Student: The target is an OmpR/PhoB-type domain-containing protein from Hyphomicrobiales.

Target sequence: MVAQVVAILRDRRSELADAISRLERQVSQHRVDLDDITATMRLFDPDVPHKTATMTAAPRKRNDWFRPGECRRLIYDVLREADRPLTTREVAGAVMVTKAMAIDDARTCELIYKAVHSSLKRANDTIKCVEVAGAAAWQVI

Starting nanobody, numbered sequentially along its chain: QVQLQESGGGLVQAGGSLRLSCAASGSTFMILGMGWYRQAPGKQREFVAISDFFGINYAGSVKGRFTISRDNAKNTVYLQMNSLEPEDTAVYYCNVNTIRGRYWGQGTQVTVSA

In silico complex, binder last:
Amino acid sequence: MVAQVVAILRDRRSELADAISRLERQVSQHRVDLDDITATMRLFDPDVPHKTATMTAAPRKRNDWFRPGECRRLIYDVLREADRPLTTREVAGAVMVTKAMAIDDARTCELIYKAVHSSLKRANDTIKCVEVAGAAAWQVI
Amino acid sequence: QVQLQESGGGLVQAGGSLRLSCAASGSTFMILGMGWYRQAPGKQREFVAISDFFGINYAGSVKGRFTISRDNAKNTVYLQMNSLEPEDTAVYYCNVNTIRGRYWGQGTQVTVSA
């Protein structure tokens, strides 16, 4: 009885290993093809990067900095602690401080800004936008 | 509350330079931005420069001539003003934004003579 279960699991393990090997070969071929295409493009336009800039090798999702629901929770915490409406820029800055983010990379800051802005817009039932000195700002209703 | 101590203003000839400083003390928890505004006689207070988590921004009229910088350990913001013109004559105000409020300095006079 135990031997039969082990045999079934061994067969499944082998199937997965074979599938992984096939996928690895495909990835390897695609990497070669990508390099070949990039080198060909450089013959016509030498300003093409050695690697495509859009690859960035950043396959991770935009929300790597926040767990599910965390961005919205942090926004609420920031706005509830504030004694005034805060601009999107101010909210995002306070969120980064609360998460202890030591980010001096402009690209990462922009992504966090966009995540915060999107979350603020979606919370229109509990957070309102007001104008302060000609600028849009947010506060809890 | 936040107390602001400004310094560095004065009289200078056109083409000259000044460096303004503003130190924030007191309840400086969660400073969101530090910057400079100015107000010429008979005009509205206008934005000059700001430093926040997203970087540095300047008003178009001062870009390339003025440089803002911060010393976060001292909660101090600086404004290096080069190639000063008579149009830069104004009272310069330090602005510090925290999560709890926006704080303004008393202002320091900058006068640029032709």
């Amino acid at each position: 009885m135990v031997a039969q279960v082990v045999a079934i699991l061994r067969d499944r393990r082998s199937e997965l290993a074979d599938a992984i090997s096939r996928l690895e070969r495909q990835v390897s071929q695609h990497r070669v093809d990508l390099d070949d295409i990039t080198a060909t493009m450089r013959l016509f336009d030498p300003d093409v990067p050695h690697k495509t800039a859009t690859m960035t090798a950043a396959p991770r999702k935009r929300n790597d900095w926040f767990r599910p629901g965390e961005c919205r929770r942090l926004i609420y915490d920031v706005l509830r602690e504030a004694d005034r409406p805060l601009t999107t820029r101010e909210v995002a800055g306070a969120v980064m401080v609360t998460k202890a983010m030591a980010i001096d990379d402009a690209r990462t800051c922009e992504l966090i800004y966009k995540a915060v802005h999107s979350s603020l817009k979606r919370a229109n039932d509990t957070i309102k936008c007001v104008e302060v000195a000609g600028a849009a700002a947010w506060q809890v209703i | 509350q936040v107390q602001l101590q400004e310094s560095g203003g004065g009289l200078v000839q056109a083409g000259g330079s000044l460096r303004l400083s503003c130190a924030a003390s007191g309840s400086t928890f969660m400073i969101l931005g530090m910057g400079w505004y100015r107000q010429a006689p008979g005009k509205q207070r206008e934005f000059v420069a700001i430093s926040d988590f997203f970087g540095i921004n300047y008003a178009g009229s001062v870009k390339g001539r003025f440089t803002i910088s911060r010393d976060n350990a001292k909660n101090t913001v600086y404004l290096q003003m080069n190639s000063l013109e008579p149009e830069d004559t104004a009272v310069y105000y330090c602005n510090v934004n925290t999560i709890r409020g926006r704080y303004w300095g008393q202002g320091t006079q900058v006068t640029v003579s032709a």

Tutor: All structures and binding effects here come from computer prediction, not from laboratory measurement.

Student: The first trial is G101E, in the binder's CDR3. Is the prediction better, worse or a tie?

Tutor: A tie. The starting design has no reliable modelled position on the target, and in the variant E101 only grazes the target's R84. Their opposite charges could attract, but so marginal a contact apparently adds little. The starting design remains the current lead.

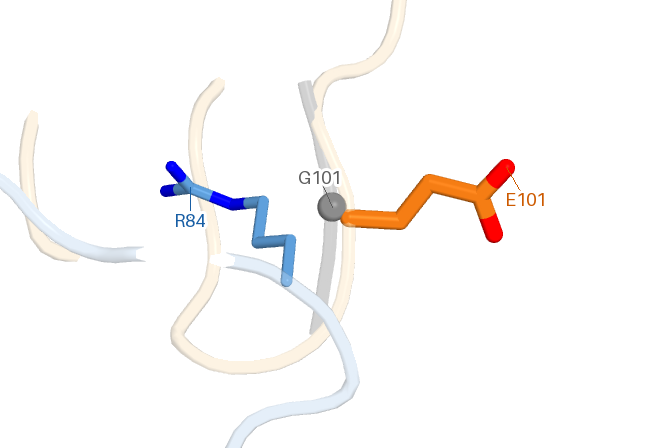
G101E beside target R84, with the old side chain in gray, the new one in orange and target residues in blue. Dashes in these pictures mark polar contacts in a single prediction; the text counts only contacts that most of the models share.

Student: Does L32F, in CDR1, do anything to predicted binding?

Tutor: Yes, it weakens it, so we keep leucine. Phenylalanine is also hydrophobic, but larger and flat. Neither version settles into a dependable pose, so contacts cannot explain the drop.

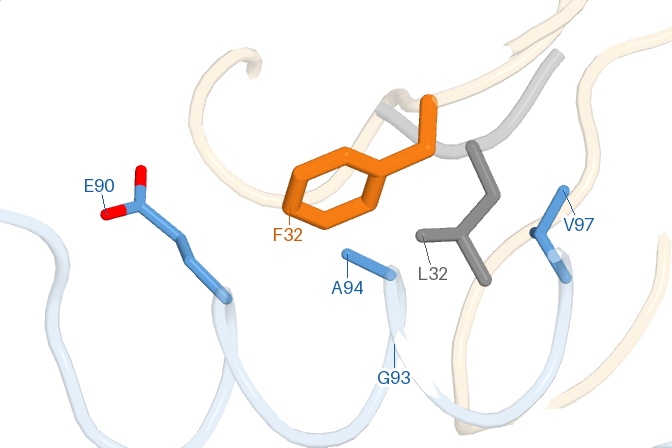
L32F near target E90, G93, A94 and V97, with the old binder laid onto the new pose.

Student: With N57I, in CDR2, which way does predicted binding move?

Tutor: Neither way. Replacing a polar amide with a branched hydrocarbon leaves binder residue 57 just brushing the target's R89, which is probably too little to anchor anything. N57 stays.

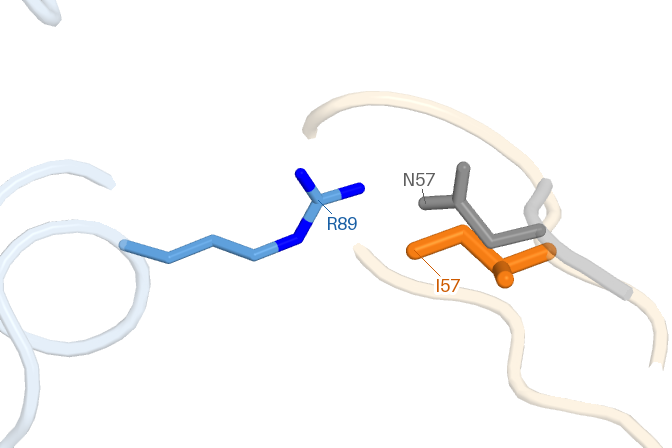
N57I beside target R89.

Student: How would you rate N97G, in CDR3: better, worse or tied?

Tutor: Worse in the prediction, so it is dropped. Glycine removes the side chain and frees the backbone, which might loosen the binder's loop. That is only a guess, since there is no trustworthy pose before or after.

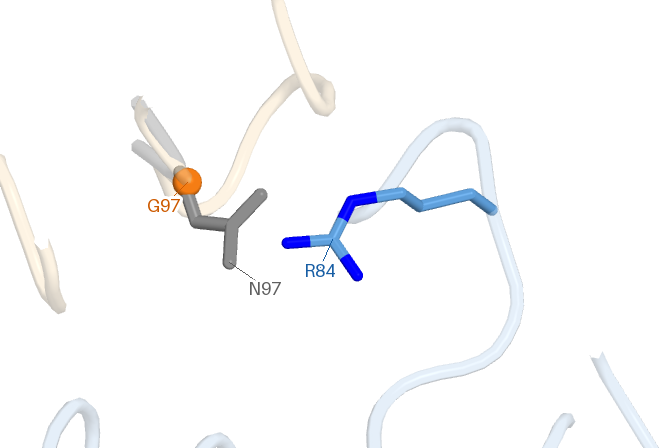
N97G near target R84, with the old binder laid onto the new pose.

Student: Does D52L, in CDR2, have any effect?

Tutor: Yes, it weakens predicted binding. It trades a negative charge for a hydrophobic group of similar size, but the binder's placement is uncertain either way, so I cannot point to a lost contact. The starting design is still the current lead.

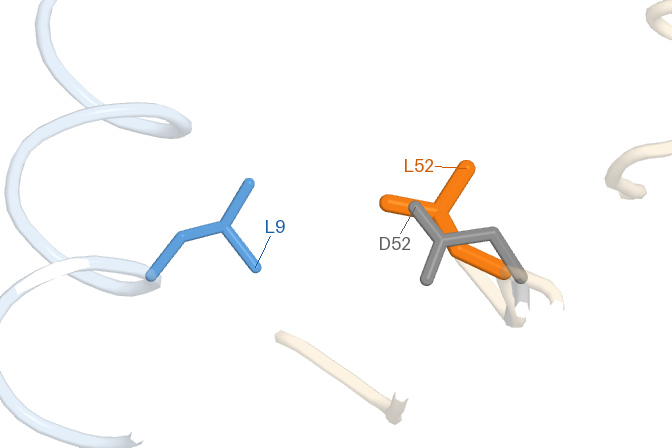
D52L near target L9, with the old binder laid onto the new pose.

Student: The next trial combines F53R in CDR2 with R100K and G101S in CDR3. What is the direction of any change?

Tutor: Upward: predicted binding improves, and a defined pose appears where there was none. The binder's R53 rests on the target's helical M96 and hydrogen-bonds to the backbone of target loop residues M101 and I103, something a phenylalanine side chain cannot do.

The binder's K100 suits an acidic patch. It forms salt bridges with target E81 and D83, lies against D83 and hydrogen-bonds to the backbone of E81. The binder's S101 only skims target R84. This trial cannot divide the credit among the three substitutions, and all of them enter the new current lead.

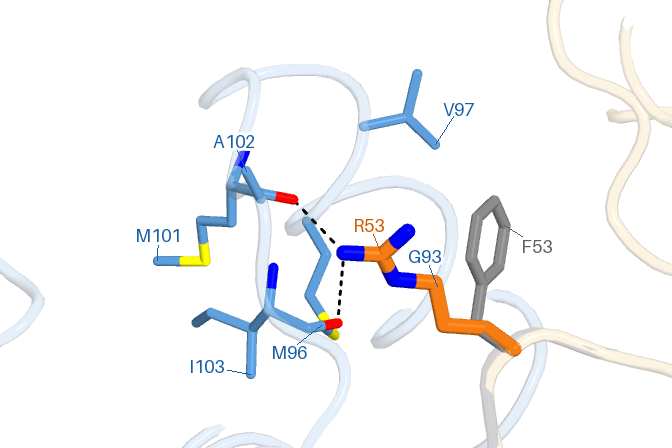
F53R among target G93, M96, V97, M101, A102 and I103.

Student: Where does I99L, in CDR3, land: better, worse or a tie?

Tutor: It is predicted to be worse. The binder's I99 sits against target V78, E81 and A82, where a helix runs into a loop, and with leucine the pose becomes unreliable. The two residues are isomers, but isoleucine branches closer to the backbone, so shape seems to matter here beyond hydrophobicity. We keep I99.

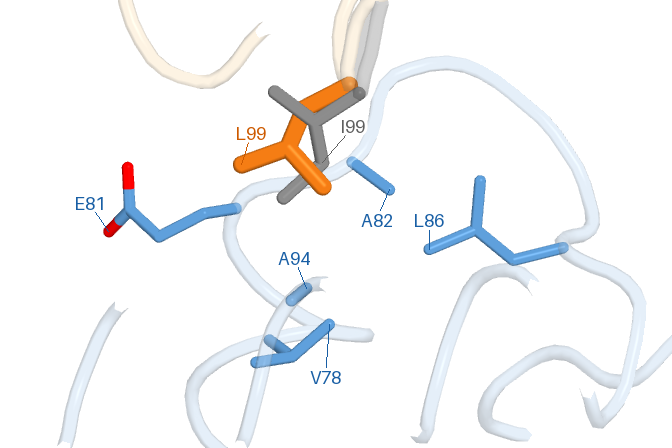
I99L near target V78, E81, A82, L86 and A94.

Student: Does R102Y, also in CDR3, change predicted binding at all?

Tutor: Not really, it's neutral. The binder's R102 lies against the target's R84, placing two positive charges together. Tyrosine keeps that packing and replaces the repulsion with a hydrogen bond. The binder's I99 also gains a backbone-to-backbone hydrogen bond with target D83 and a contact with L86.

However, I99 loses target V78, and the binder's K100 loses its salt bridge to target E81. The gains and losses plausibly cancel, and R102 stays.

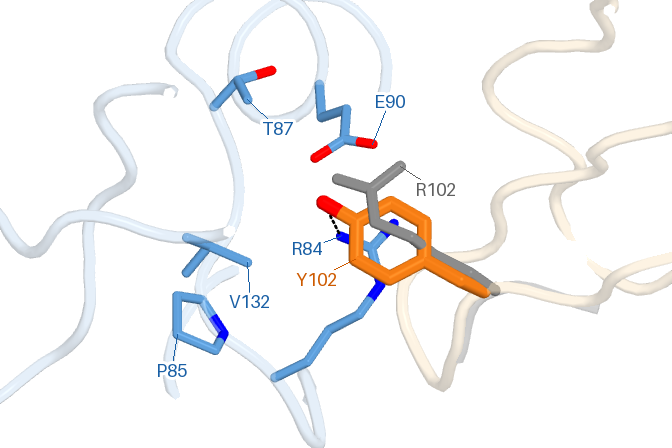
R102Y near target R84, P85, T87, E90 and V132.

Student: For L32G, in CDR1, which way does the prediction go?

Tutor: Steeply downward. In the current lead, the binder's L32 presses against E90 and A94 on a target helix. Glycine has no side chain to fill that space, and the pose is no longer dependable. Since phenylalanine also fared worse, though in the starting design, this spot may want a medium-sized aliphatic group. L32 is retained.

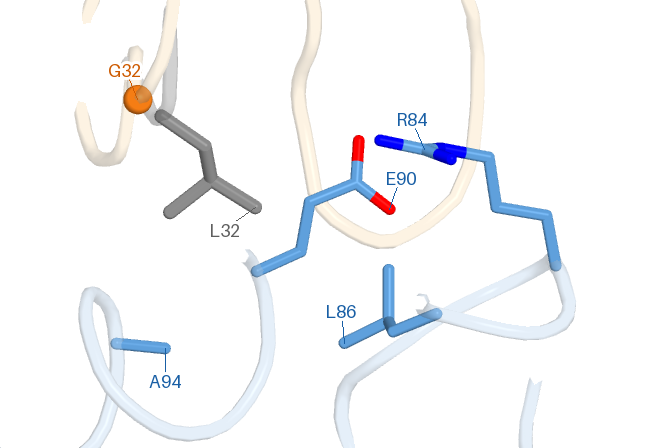
L32G near target R84, L86, E90 and A94, with the variant laid onto the earlier design's pose.

Student: How does F54L, in CDR2, compare: better, worse or even?

Tutor: Far better in the prediction, and it becomes the current lead. The binder's F54 contacts target R89, A92, G93, M96 and C109, a largely nonpolar helical surface. Leucine keeps all of those except G93 and also reaches Y113.

Next door, the binder's R53 gains packing on target G93 and V97, while I99 loses target V78. My inference is that the smaller, more flexible leucine fits this hollow better than a rigid ring and lets CDR2 settle against the helix.

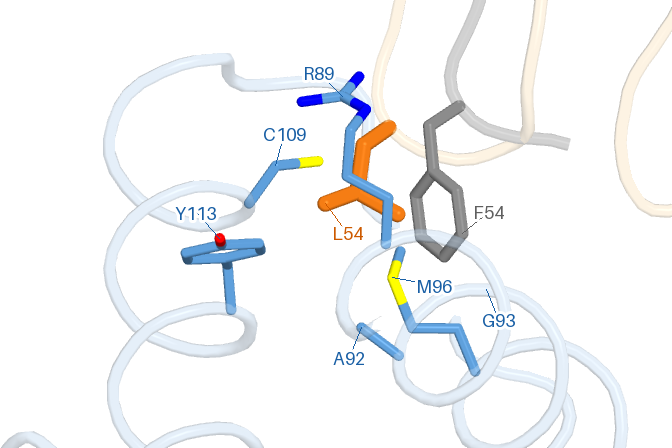
F54L among target R89, A92, G93, M96, C109 and Y113.

Student: Do L54M and N57L in CDR2, together with I99K in CDR3, affect predicted binding?

Tutor: Yes, they weaken it greatly, and no reliable pose remains. Beforehand, the binder's L54 occupies that hollow and N57 only grazes target R89. Its I99 contacts target E81 and A82, with a backbone hydrogen bond to D83.

Methionine may fill the hollow differently, and lysine puts a charge where even leucine did poorly. With three substitutions at once, none can be singled out, and none is kept.

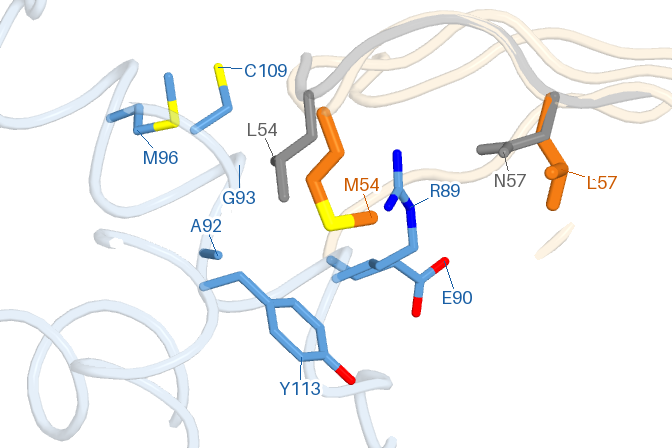
L54M and N57L near target R89, E90, A92, G93, M96, C109 and Y113, with the variant laid onto the earlier design's pose.

Student: Does R53L, in CDR2, send predicted binding up or down?

Tutor: There is no clear shift. In the current lead, the binder's R53 lies on target G93 and V97, and leucine keeps only G93. This suggests that arginine's charge is not essential in this design, and that a hydrocarbon side chain can cover the helix about as well. R53 stays.

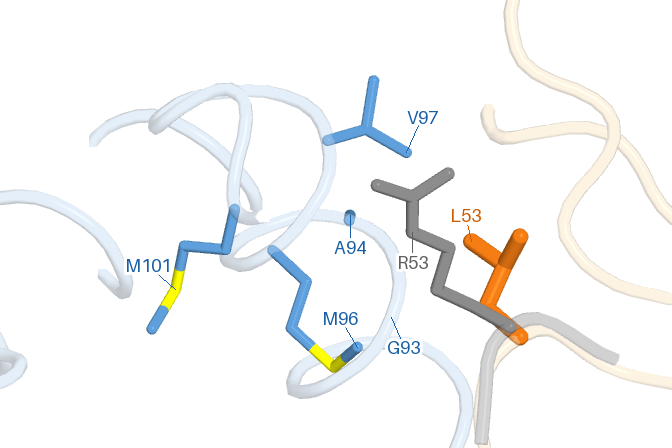
R53L near target G93, A94, M96, V97 and M101.

Student: Is G33S, in CDR1, better, worse or a tie?

Tutor: Predicted to be better, so it joins the current lead. Neither glycine nor serine makes a consistent contact with the target, and the gains appear in CDR2. The binder's D52 now packs against target R89, while R53 gains a hydrogen bond to the backbone of target I103 and a salt bridge with D104.

Serine restricts the backbone more than glycine does, so it may help hold the neighbouring loop in place, although the contacts do not establish that mechanism.

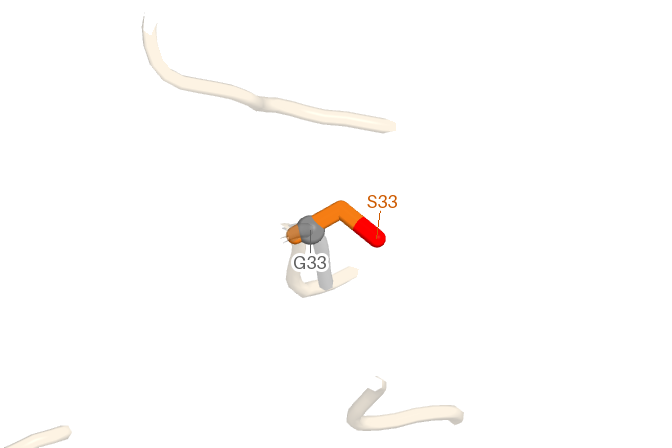
G33S, with no target residue close enough to be drawn.

Student: Does K100R, restoring the original CDR3 residue, make any difference?

Tutor: Yes, it weakens predicted binding. Arginine keeps lysine's packing and salt bridges with target E81 and D83, but lacks the hydrogen bond to the E81 backbone. The binder's R53 also loses its salt bridge with target D104.

The charge is unchanged, so lysine's compact tip probably fits this site better than arginine's broad one. We keep K100, which now has support independent of the substitutions it arrived with.

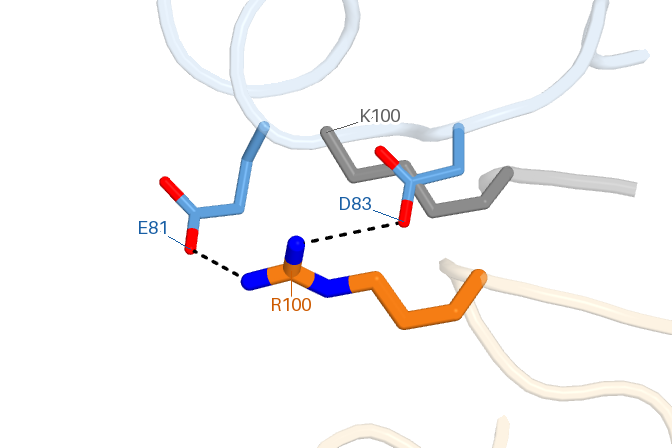
K100R beside target E81 and D83.

Student: What direction is predicted for L32K, D52Y and R102D together, one in each CDR?

Tutor: Sharply downward, with the pose becoming uncertain. In the current lead, the binder's L32 rests on target E90 and A94, and D52 packs and forms a salt bridge with target R89. The binder's R102 lies against target R84 and forms a salt bridge with E90.

The variant puts a charge at a packing position, removes R89's acidic partner and places an acid near E90, even if that acid might suit R84. Any of these could contribute, and all three substitutions are discarded.

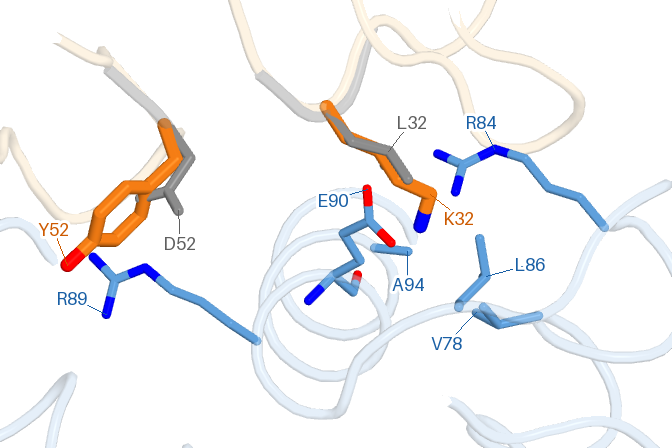
L32K and D52Y near target V78, R84, L86, R89, E90 and A94, with the variant laid onto the earlier design's pose.

Student: And F29S, in CDR1: better, worse or tied?

Tutor: A predicted tie. The binder's F29 leans on target E81, whereas serine makes no lasting contact. The binder's K100 also loses its packing and salt bridge with E81. These contacts appear dispensable here, but with no gain, F29 stays.

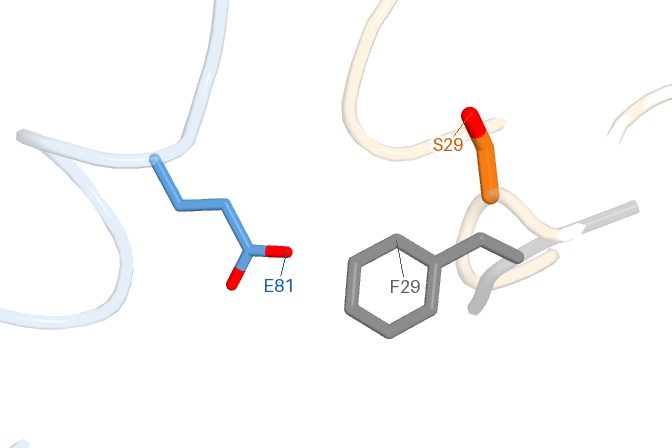
F29S beside target E81.

Student: Which design is best overall?

Tutor: The current lead, carrying G33S, F53R, F54L, R100K and G101S. It has a confidently modelled interface and is predicted to bind far better than the starting design.

Final sequence: QVQLQESGGGLVQAGGSLRLSCAASGSTFMILSMGWYRQAPGKQREFVAISDRLGINYAGSVKGRFTISRDNAKNTVYLQMNSLEPEDTAVYYCNVNTIKSRYWGQGTQVTVSA

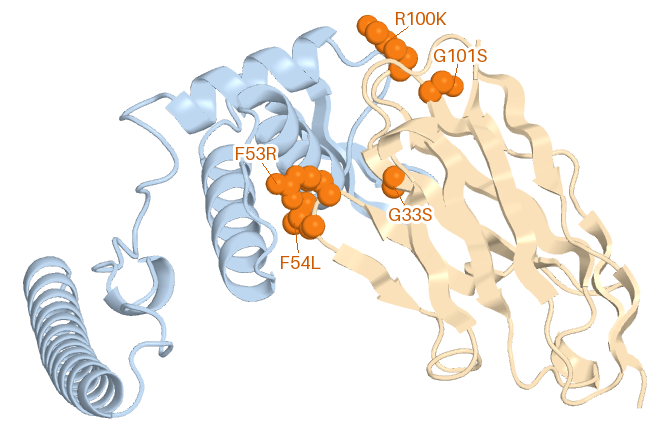
The whole final complex, with the target in pale blue, the binder in pale orange and side chains that differ from the start as orange spheres.

Student: What does this target want from a binder?

Tutor: The predictions favor well-fitted aliphatic side chains. Leucine at binder position 54 suits the hollow formed by target R89, A92, M96, C109 and Y113. Leucine at 32 covers target E90 and A94, and isoleucine at 99 meets target V78, E81 and A82.

Around that packing, they favor complementary charges, particularly lysine at binder position 100 for target E81 and D83. The binder's D52 pairs with target R89, and R53 with target D104, although leucine at 53 tied in an earlier design. Serine at binder position 33 seems to help indirectly, while 29 and 102 tolerate the single substitutions tried.

They argue against glycine or phenylalanine at binder position 32, phenylalanine at 54, glycine at 97 and leucine at 52. Even conservative substitutions deserve caution: leucine at 99 and arginine at 100 preserve the chemistry but change the shape, and both weaken predicted binding.